Scientist: A helical glutamate, flanked by the binder's positive side chains, stands out at this site on antibiotic biosynthesis monooxygenase from Actinomycetota.

The target is: MSLVVVAHIRAKEGQEAALEEALSALVLASHDEEGCIAYALHRNVEDPRDFSTVEQWASPEAIGAHFETDHLQAVLARAEELLDGAPDIRTYAAIPVGGEKGAL

The starting 94-residue minibinder is: SVLRELRRLRGRLEEALEQLRQVPMDEQDREILIEATEDALRRVEQARRLKHQLNAGEDGEDERRRKRKKIERKLFVIRFFLELIEREIRIRQQ

Co-folded model of the target and the binder:
């Protein structure tokens, strides 16, 4: 049973490029994780300080393993430098509707 | 202490597991939350074992540092899941 995680991450003013670079490195490293089905980074077109990730994981265990990785923890260690507030992270169960277009 | 916090977290996770059996919710959501709770419980046990290994005093400096880091990461994950699980229970009890 796969799970979708949507995170909203807000950069401190002036840290937008640094946050994008840090999140990009996180995304690339996350693709190597066994339980990672998808991990995609997005920037809010209306507010360049807002980023989002849309992620798909094989299980809650895979999400827990992701949070224990060096690449995730490296970003968290820079949170006070880069982030304006705590990330909003939410986990969803997929509701499969349609074929390929309803799947991530 | 770490061991005292782990006992507290285990108790909250075990209570959450019991509540997940009773609270009305979609069965897919229930299954996911139960799996997350059980995973967090496994991480509590893993952290407890690591702490007992540290307390035995037989590790070298680098190995002790590595084990402390692992414990901290497991606590982070346990707290993250517990907060999510307890919130989902509260919402459905309203």
């Amino acid at each position: 049973m796969s799970l979708v995680v949507v995170a909203h991450i807000r950069a401190k003013e002036g840290q937008e490029a640094a946050l994008e670079e840090a999140l990009s490195a996180l995304v690339l490293a996350s693709h190597d994780e066994e339980g990672c089905i998808a991990y995609a980074l997005h920037r809010n077109v209306e507010d360049p300080r807002d980023f989002s990730t849309v992620e798909q994981w094989a299980s809650p265990e895979a999400i827990g393993a992701h949070f224990e990785t060096d690449h995730l923890q490296a970003v968290l260690a820079r949170a006070e430098e880069l982030l304006d507030g705590a990330p909003d992270i939410r986990t969803y169960a997929a509701i499969p509707v349609g074929g390929e277009k309803g799947a991530l | 202490s770490v061991l005292r916090e782990l006992r507290r977290l285990r108790g909250r996770l075990e209570e959450a597991l019991e509540q997940l059996r009773q609270v009305p919710m979609d069965e897919q959501d229930r299954e996911i939350l139960i799996e997350a709770t059980e995973d967090a419980l496994r991480r509590v046990e893993q952290a407890r074992r690591l702490k007992h290994q540290l307390n035995a005093g037989e590790d070298g400096e680098d190995e002790r540092r590595r084990k402390r880091k692992k414990i901290e990461r497991k606590l982070f994950v346990i707290r993250f899941f517990l907060e999510l699980i307890e919130r989902e229970i509260r919402i459905r009890q309203q």

Colleague: All structures and binding outcomes here are computed predictions, not measurements. The binder meets the target through its second and third helices, and that glutamate is the target's E68.

Scientist: What do I32W and R43I do in the second helix?

Colleague: I32 rests against target M1, L3 and A93. R43 hydrogen-bonds to the target's E61 backbone, touches G64 and forms a salt bridge with E68. The pair is predicted to weaken binding greatly, and no reliable complex emerges. Tryptophan may crowd its patch, while isoleucine cannot make arginine's polar bonds.

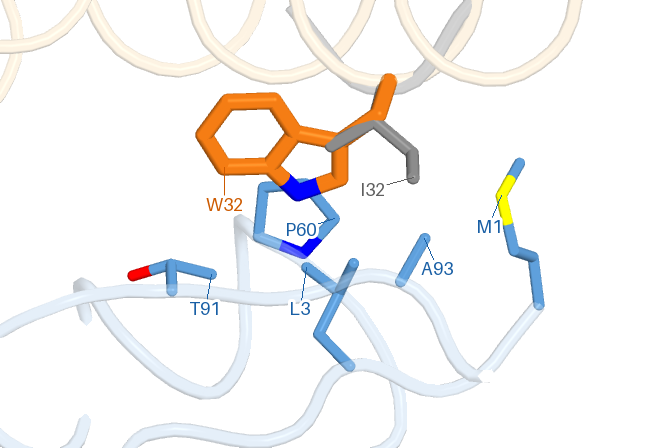
I32W overlaid on the earlier pose, with the old side chain gray, the new orange, and target residues including M1, L3 and A93 blue. The close-ups each come from a single predicted structure, whose polar contacts are dashed; only those that persist from model to model count as bonds in the text.

Scientist: And R73I with L84K, in the third helix?

Colleague: R73 lies against target E68 and Q73, hydrogen-bonds to the E68 backbone and pairs with D70. L84 grazes target T91. Predicted affinity is about unchanged, so the starting design stays. I73 still touches E68 and Q73, and K84 hydrogen-bonds to the target's I89 backbone, possibly offsetting arginine's lost bonds.

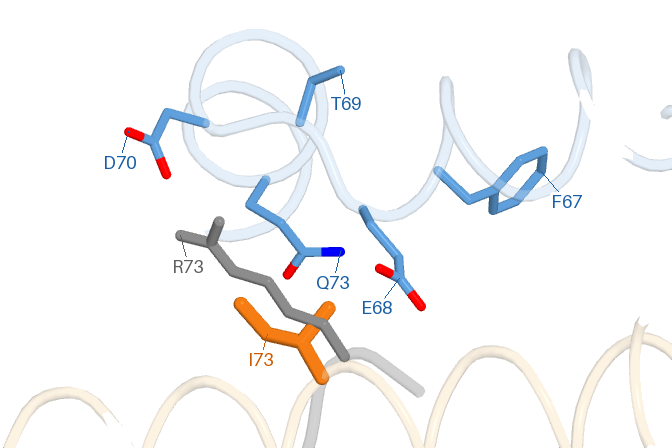
R73I beside target E68, D70 and Q73.

Scientist: What about D29V alone?

Colleague: D29, in the second helix, just brushes target A93. The variant is predicted to bind better and becomes the running best. Valine makes no lasting target contact, so contacts don't explain the gain.

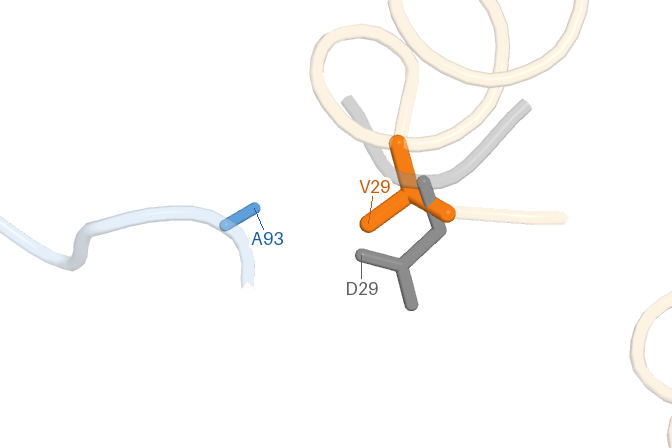
D29V near target A93.

Scientist: How do E35D and R42E fare on that background?

Colleague: Both sit in the second helix, where E35 leans on target P60 and R42 has no stable target partner. Predicted affinity decreases, and both are dropped. D35 still touches P60. The added negative charge may be unwelcome near an acidic site, though neither edit is isolated.

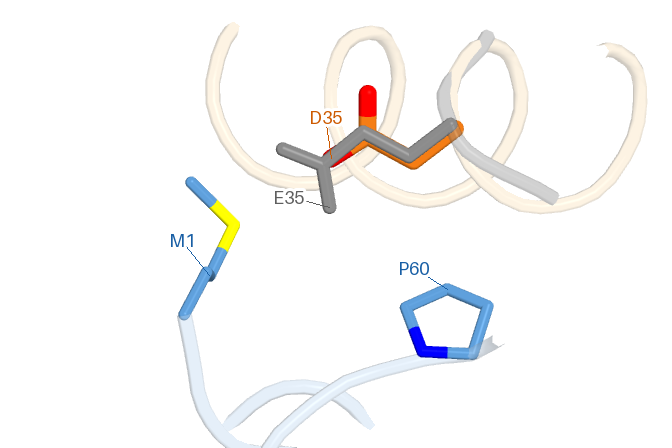
E35D with target M1 and P60.

Scientist: What happens with E31F and F81M?

Colleague: In the running best, second-helix E31 touches target M1, and third-helix F81 covers target P60, I63 and G64. This is expected to be a much weaker binder, with no dependable placement. Flexible methionine may replace a flat ring poorly over glycine, but F31 could also interfere.

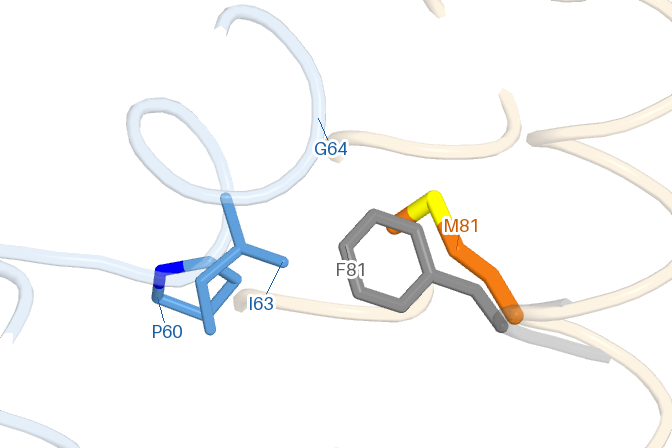
F81M overlaid on the earlier pose, with target P60, I63 and G64.

Scientist: And Q28W with K74N?

Colleague: Second-helix Q28 contacts target M1, while third-helix K74 forms a salt bridge with target E68. Predicted affinity decreases sharply, and the binder's position becomes uncertain. Short, neutral asparagine cannot keep that bridge, and tryptophan may be too bulky.

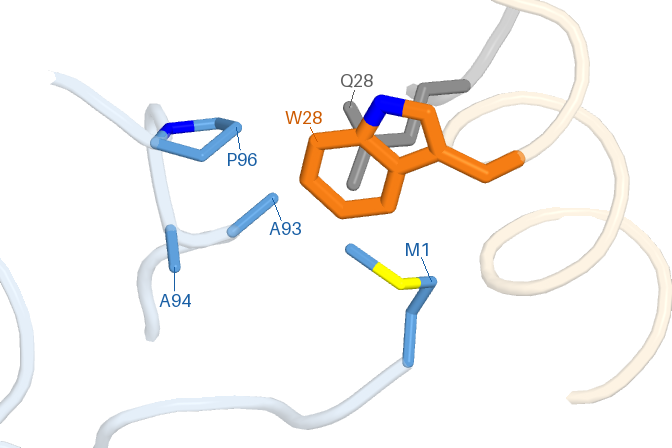
Q28W near target M1, A93 and A94.

Scientist: What comes of E15R with L84M?

Colleague: Neither first-helix E15 nor L84 steadily touches the target in the running best. The edits are predicted to strengthen binding, and both carry forward. R15 makes no steady contact, while M84 grazes target T91. Methionine may adapt well to that strand, but so light a touch cannot settle the credit.

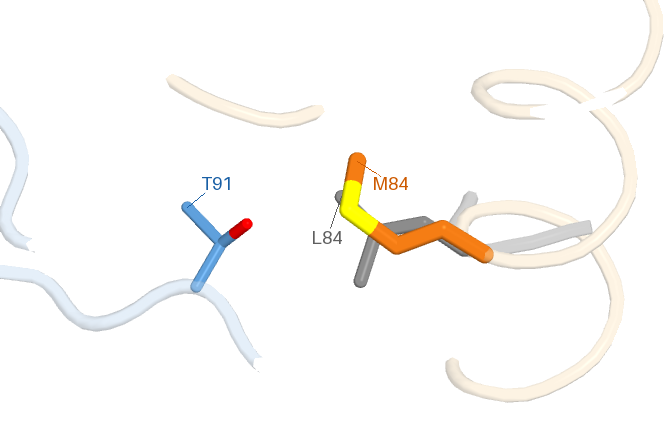
L84M beside target T91.

Scientist: How about R43L and F81H?

Colleague: R43 engages target E61, G64 and E68, and F81 spans target P60, I63 and G64. The variant is predicted to bind far worse, without a convincing bound arrangement. Leucine gives up the polar bonds and histidine puts a smaller, polar ring on a nonpolar surface; either could be responsible.

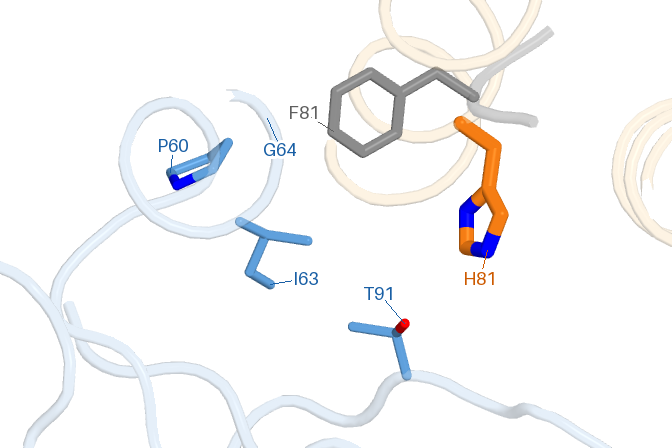
F81H with target P60, I63 and G64.

Scientist: And V23I with R64A?

Colleague: The binder's V23, in a loop, and R64, in the third helix, have no persistent target contacts. Predicted affinity holds about level, and neither edit is kept. The replacements don't engage the target either.

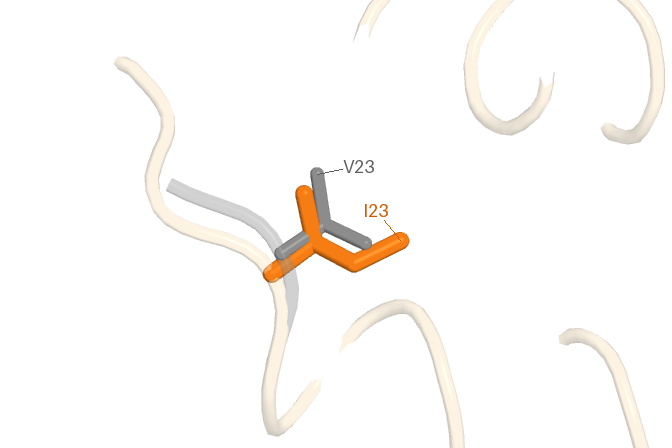
V23I, with no target residue close enough to draw.

Scientist: What do R73N and F80V do?

Colleague: R73 meets target E68, D70 and Q73, while F80, further along that helix, nestles against target F67 and I89. Together they are predicted to weaken binding severely, leaving no trustworthy pose. Valine probably cannot fill the ring's space. An earlier variant tolerates losing R73, which points toward F80V, but its edits differ.

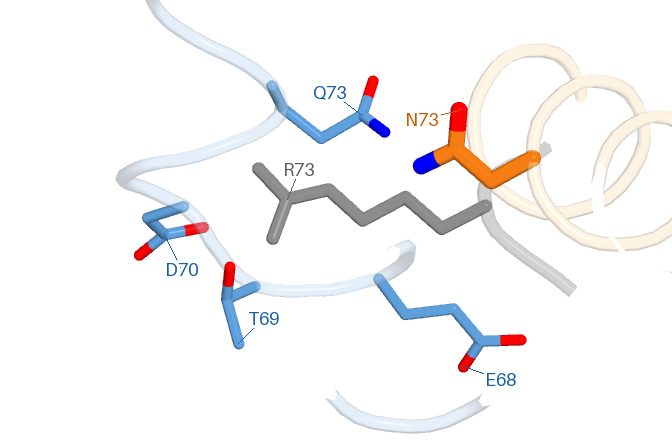
R73N beside target E68, D70 and Q73.

Scientist: Does S1G matter?

Colleague: S1, at the binder's tip, has no steady target contact. The variant is expected to bind about equally and is set aside. Glycine likewise finds no partner.

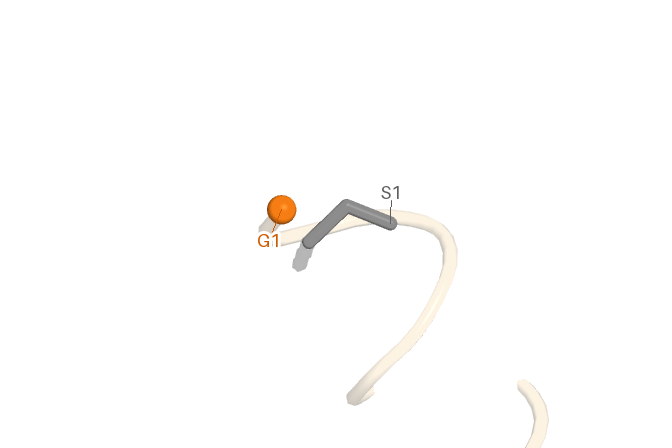
S1G, with no target residue in drawing range.

Scientist: What about K74Y by itself?

Colleague: K74 pairs with target E68. Predicted affinity decreases steeply. Tyrosine lies against E68 without a salt bridge; elsewhere, binder Q28 loses a contact it now has with target A93, and R43 loses its hydrogen bond to the target's E61 backbone. This single edit suggests that lysine's charge pairing helps seat the wider interface.

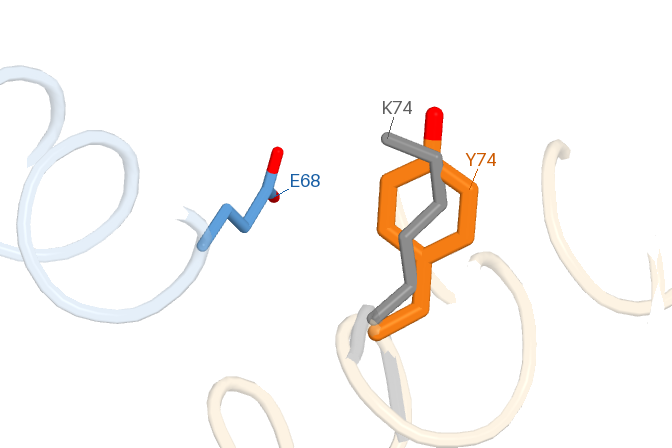
K74Y next to target E68.

Scientist: And R43H with K74R?

Colleague: Both original residues form salt bridges with target E68. The result is expected to be a far weaker binder, and it cannot be placed reliably. Histidine is shorter and mostly neutral. Arginine preserves the charge at 74 but changes its shape, so either edit may disturb the pairing.

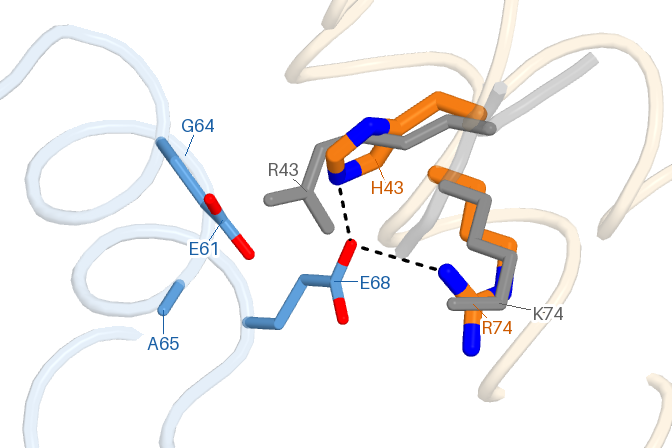
R43H and K74R with target E61, G64 and E68.

Scientist: Suppose K74R comes with R73E?

Colleague: R73 pairs with target D70 and contacts E68 and Q73; K74 bridges to E68. This variant is predicted to bind much worse, with no settled pose. Glutamate probably repels the target's D70 and E68. K74R never appears alone, so its share is unknown.

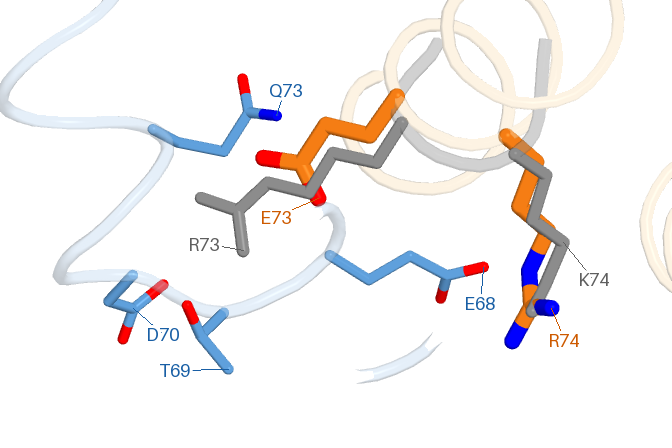
R73E and K74R overlaid on the earlier pose, near target E68, D70 and Q73.

Scientist: What does I71V change?

Colleague: I71, in the third helix, makes no sustained target contact. Predicted affinity stays much the same, and the running best stands. Valine also stays out of the interface.

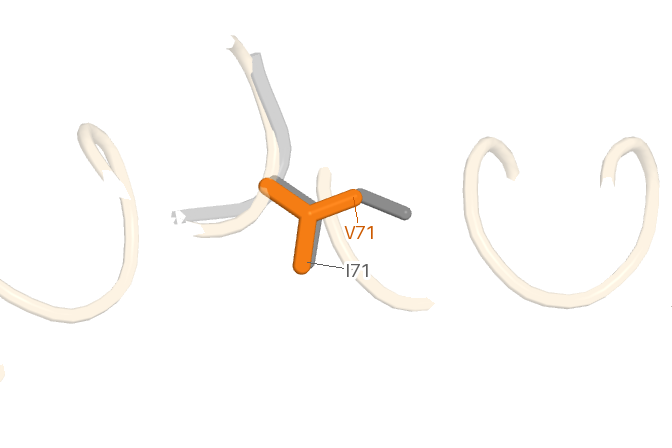
I71V, with no target residue near enough to show.

Scientist: And V23I with E88G?

Colleague: Neither loop residue V23 nor third-helix E88 steadily contacts the target. Predicted affinity increases, making this the running best. The new residues have no target partners either, but binder M84 now sits firmly against target T91. Glycine might let the helix adjust. The neutral result for V23I with R64A hints at E88G without isolating it.

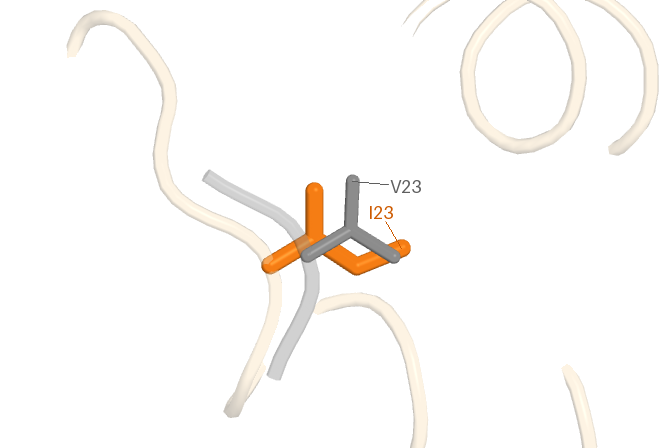
V23I, with no target residue close enough to appear.

Scientist: How does E35Q fare?

Colleague: E35 rests on target P60. The edit is predicted to leave binding essentially unchanged and is not adopted. Glutamine keeps the contact, suggesting that it needs no negative charge.

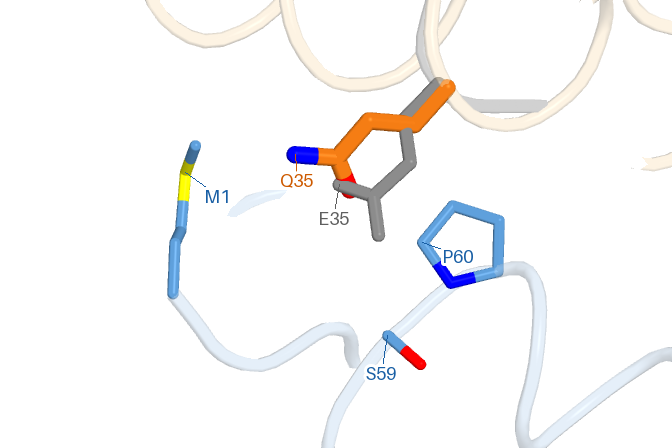
E35Q near target M1, S59 and P60.

Scientist: What about A36G with V77L?

Colleague: Second-helix A36 sits against target P60, and third-helix V77 now rests on target G64. The pair is predicted to weaken binding greatly. G36 only skims P60, while L77 touches G64 and F67. Binder Q28, R73 and F81 lose their packing against target A93, E68 and P60, respectively. Glycine may loosen its helix, and leucine may wedge the surfaces apart.

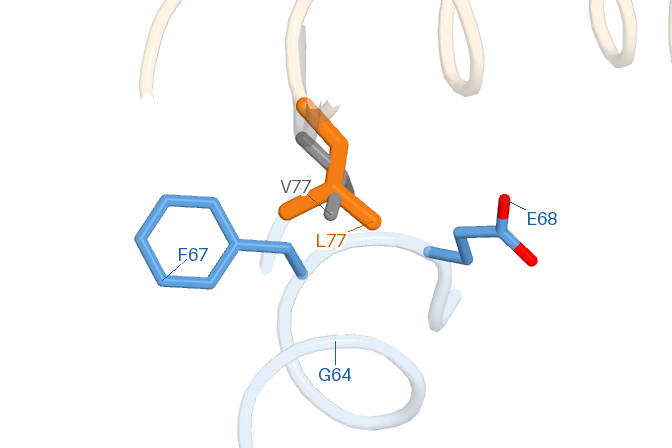
V77L with target G64, F67 and E68.

Scientist: And V77F alone?

Colleague: Again the valine sits on target G64. The variant is predicted to bind worse and is dropped. F77 reaches target I63, G64 and F67, and binder K74 gains packing against E68, but F81 loses its contact with G64. The larger ring probably displaces its neighbor.

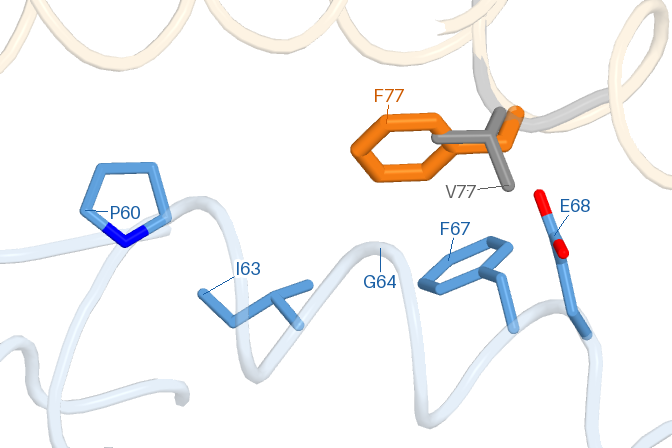
V77F among target I63, G64 and F67.

Scientist: Which design is best overall?

Colleague: The one carrying E15R, V23I, D29V, L84M and E88G. It is predicted to bind far better than the start, with a confidently modelled interface.

Its sequence is: SVLRELRRLRGRLERALEQLRQIPMDEQVREILIEATEDALRRVEQARRLKHQLNAGEDGEDERRRKRKKIERKLFVIRFFLEMIERGIRIRQQ

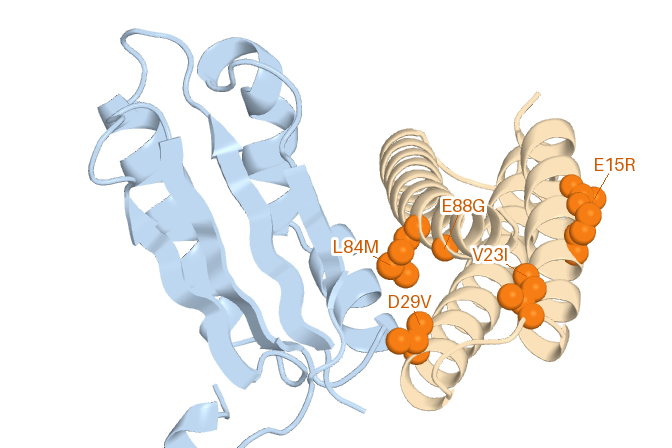
The final complex, with the target pale blue, the binder pale orange and side chains that differ from the start as orange spheres.

Scientist: So what does this target want from a binder?

Colleague: The predictions favor positive side chains facing its acidic patch: binder R43 and K74 at target E68, and R73 at D70. The evidence is cleanest for K74, while R73 can give way to isoleucine when L84K accompanies it.

They also favor a closely fitted nonpolar face: binder I32 against target M1, L3 and A93; aromatic F76 and F80 around target F67; and F81 over P60, I63 and G64. F76 is never varied, and the others change only in pairs. Compact A36 and V77 suit the close approach to target P60 and G64, M84 reaches T91, and binder position 35 accepts glutamate or glutamine.

The predictions argue against losing the E68 salt bridges, adding negative charge near that patch, replacing the central rings or enlarging positions 32 and 77. The predicted gains all come from edits at or beyond the interface's edge, with its central residues retained.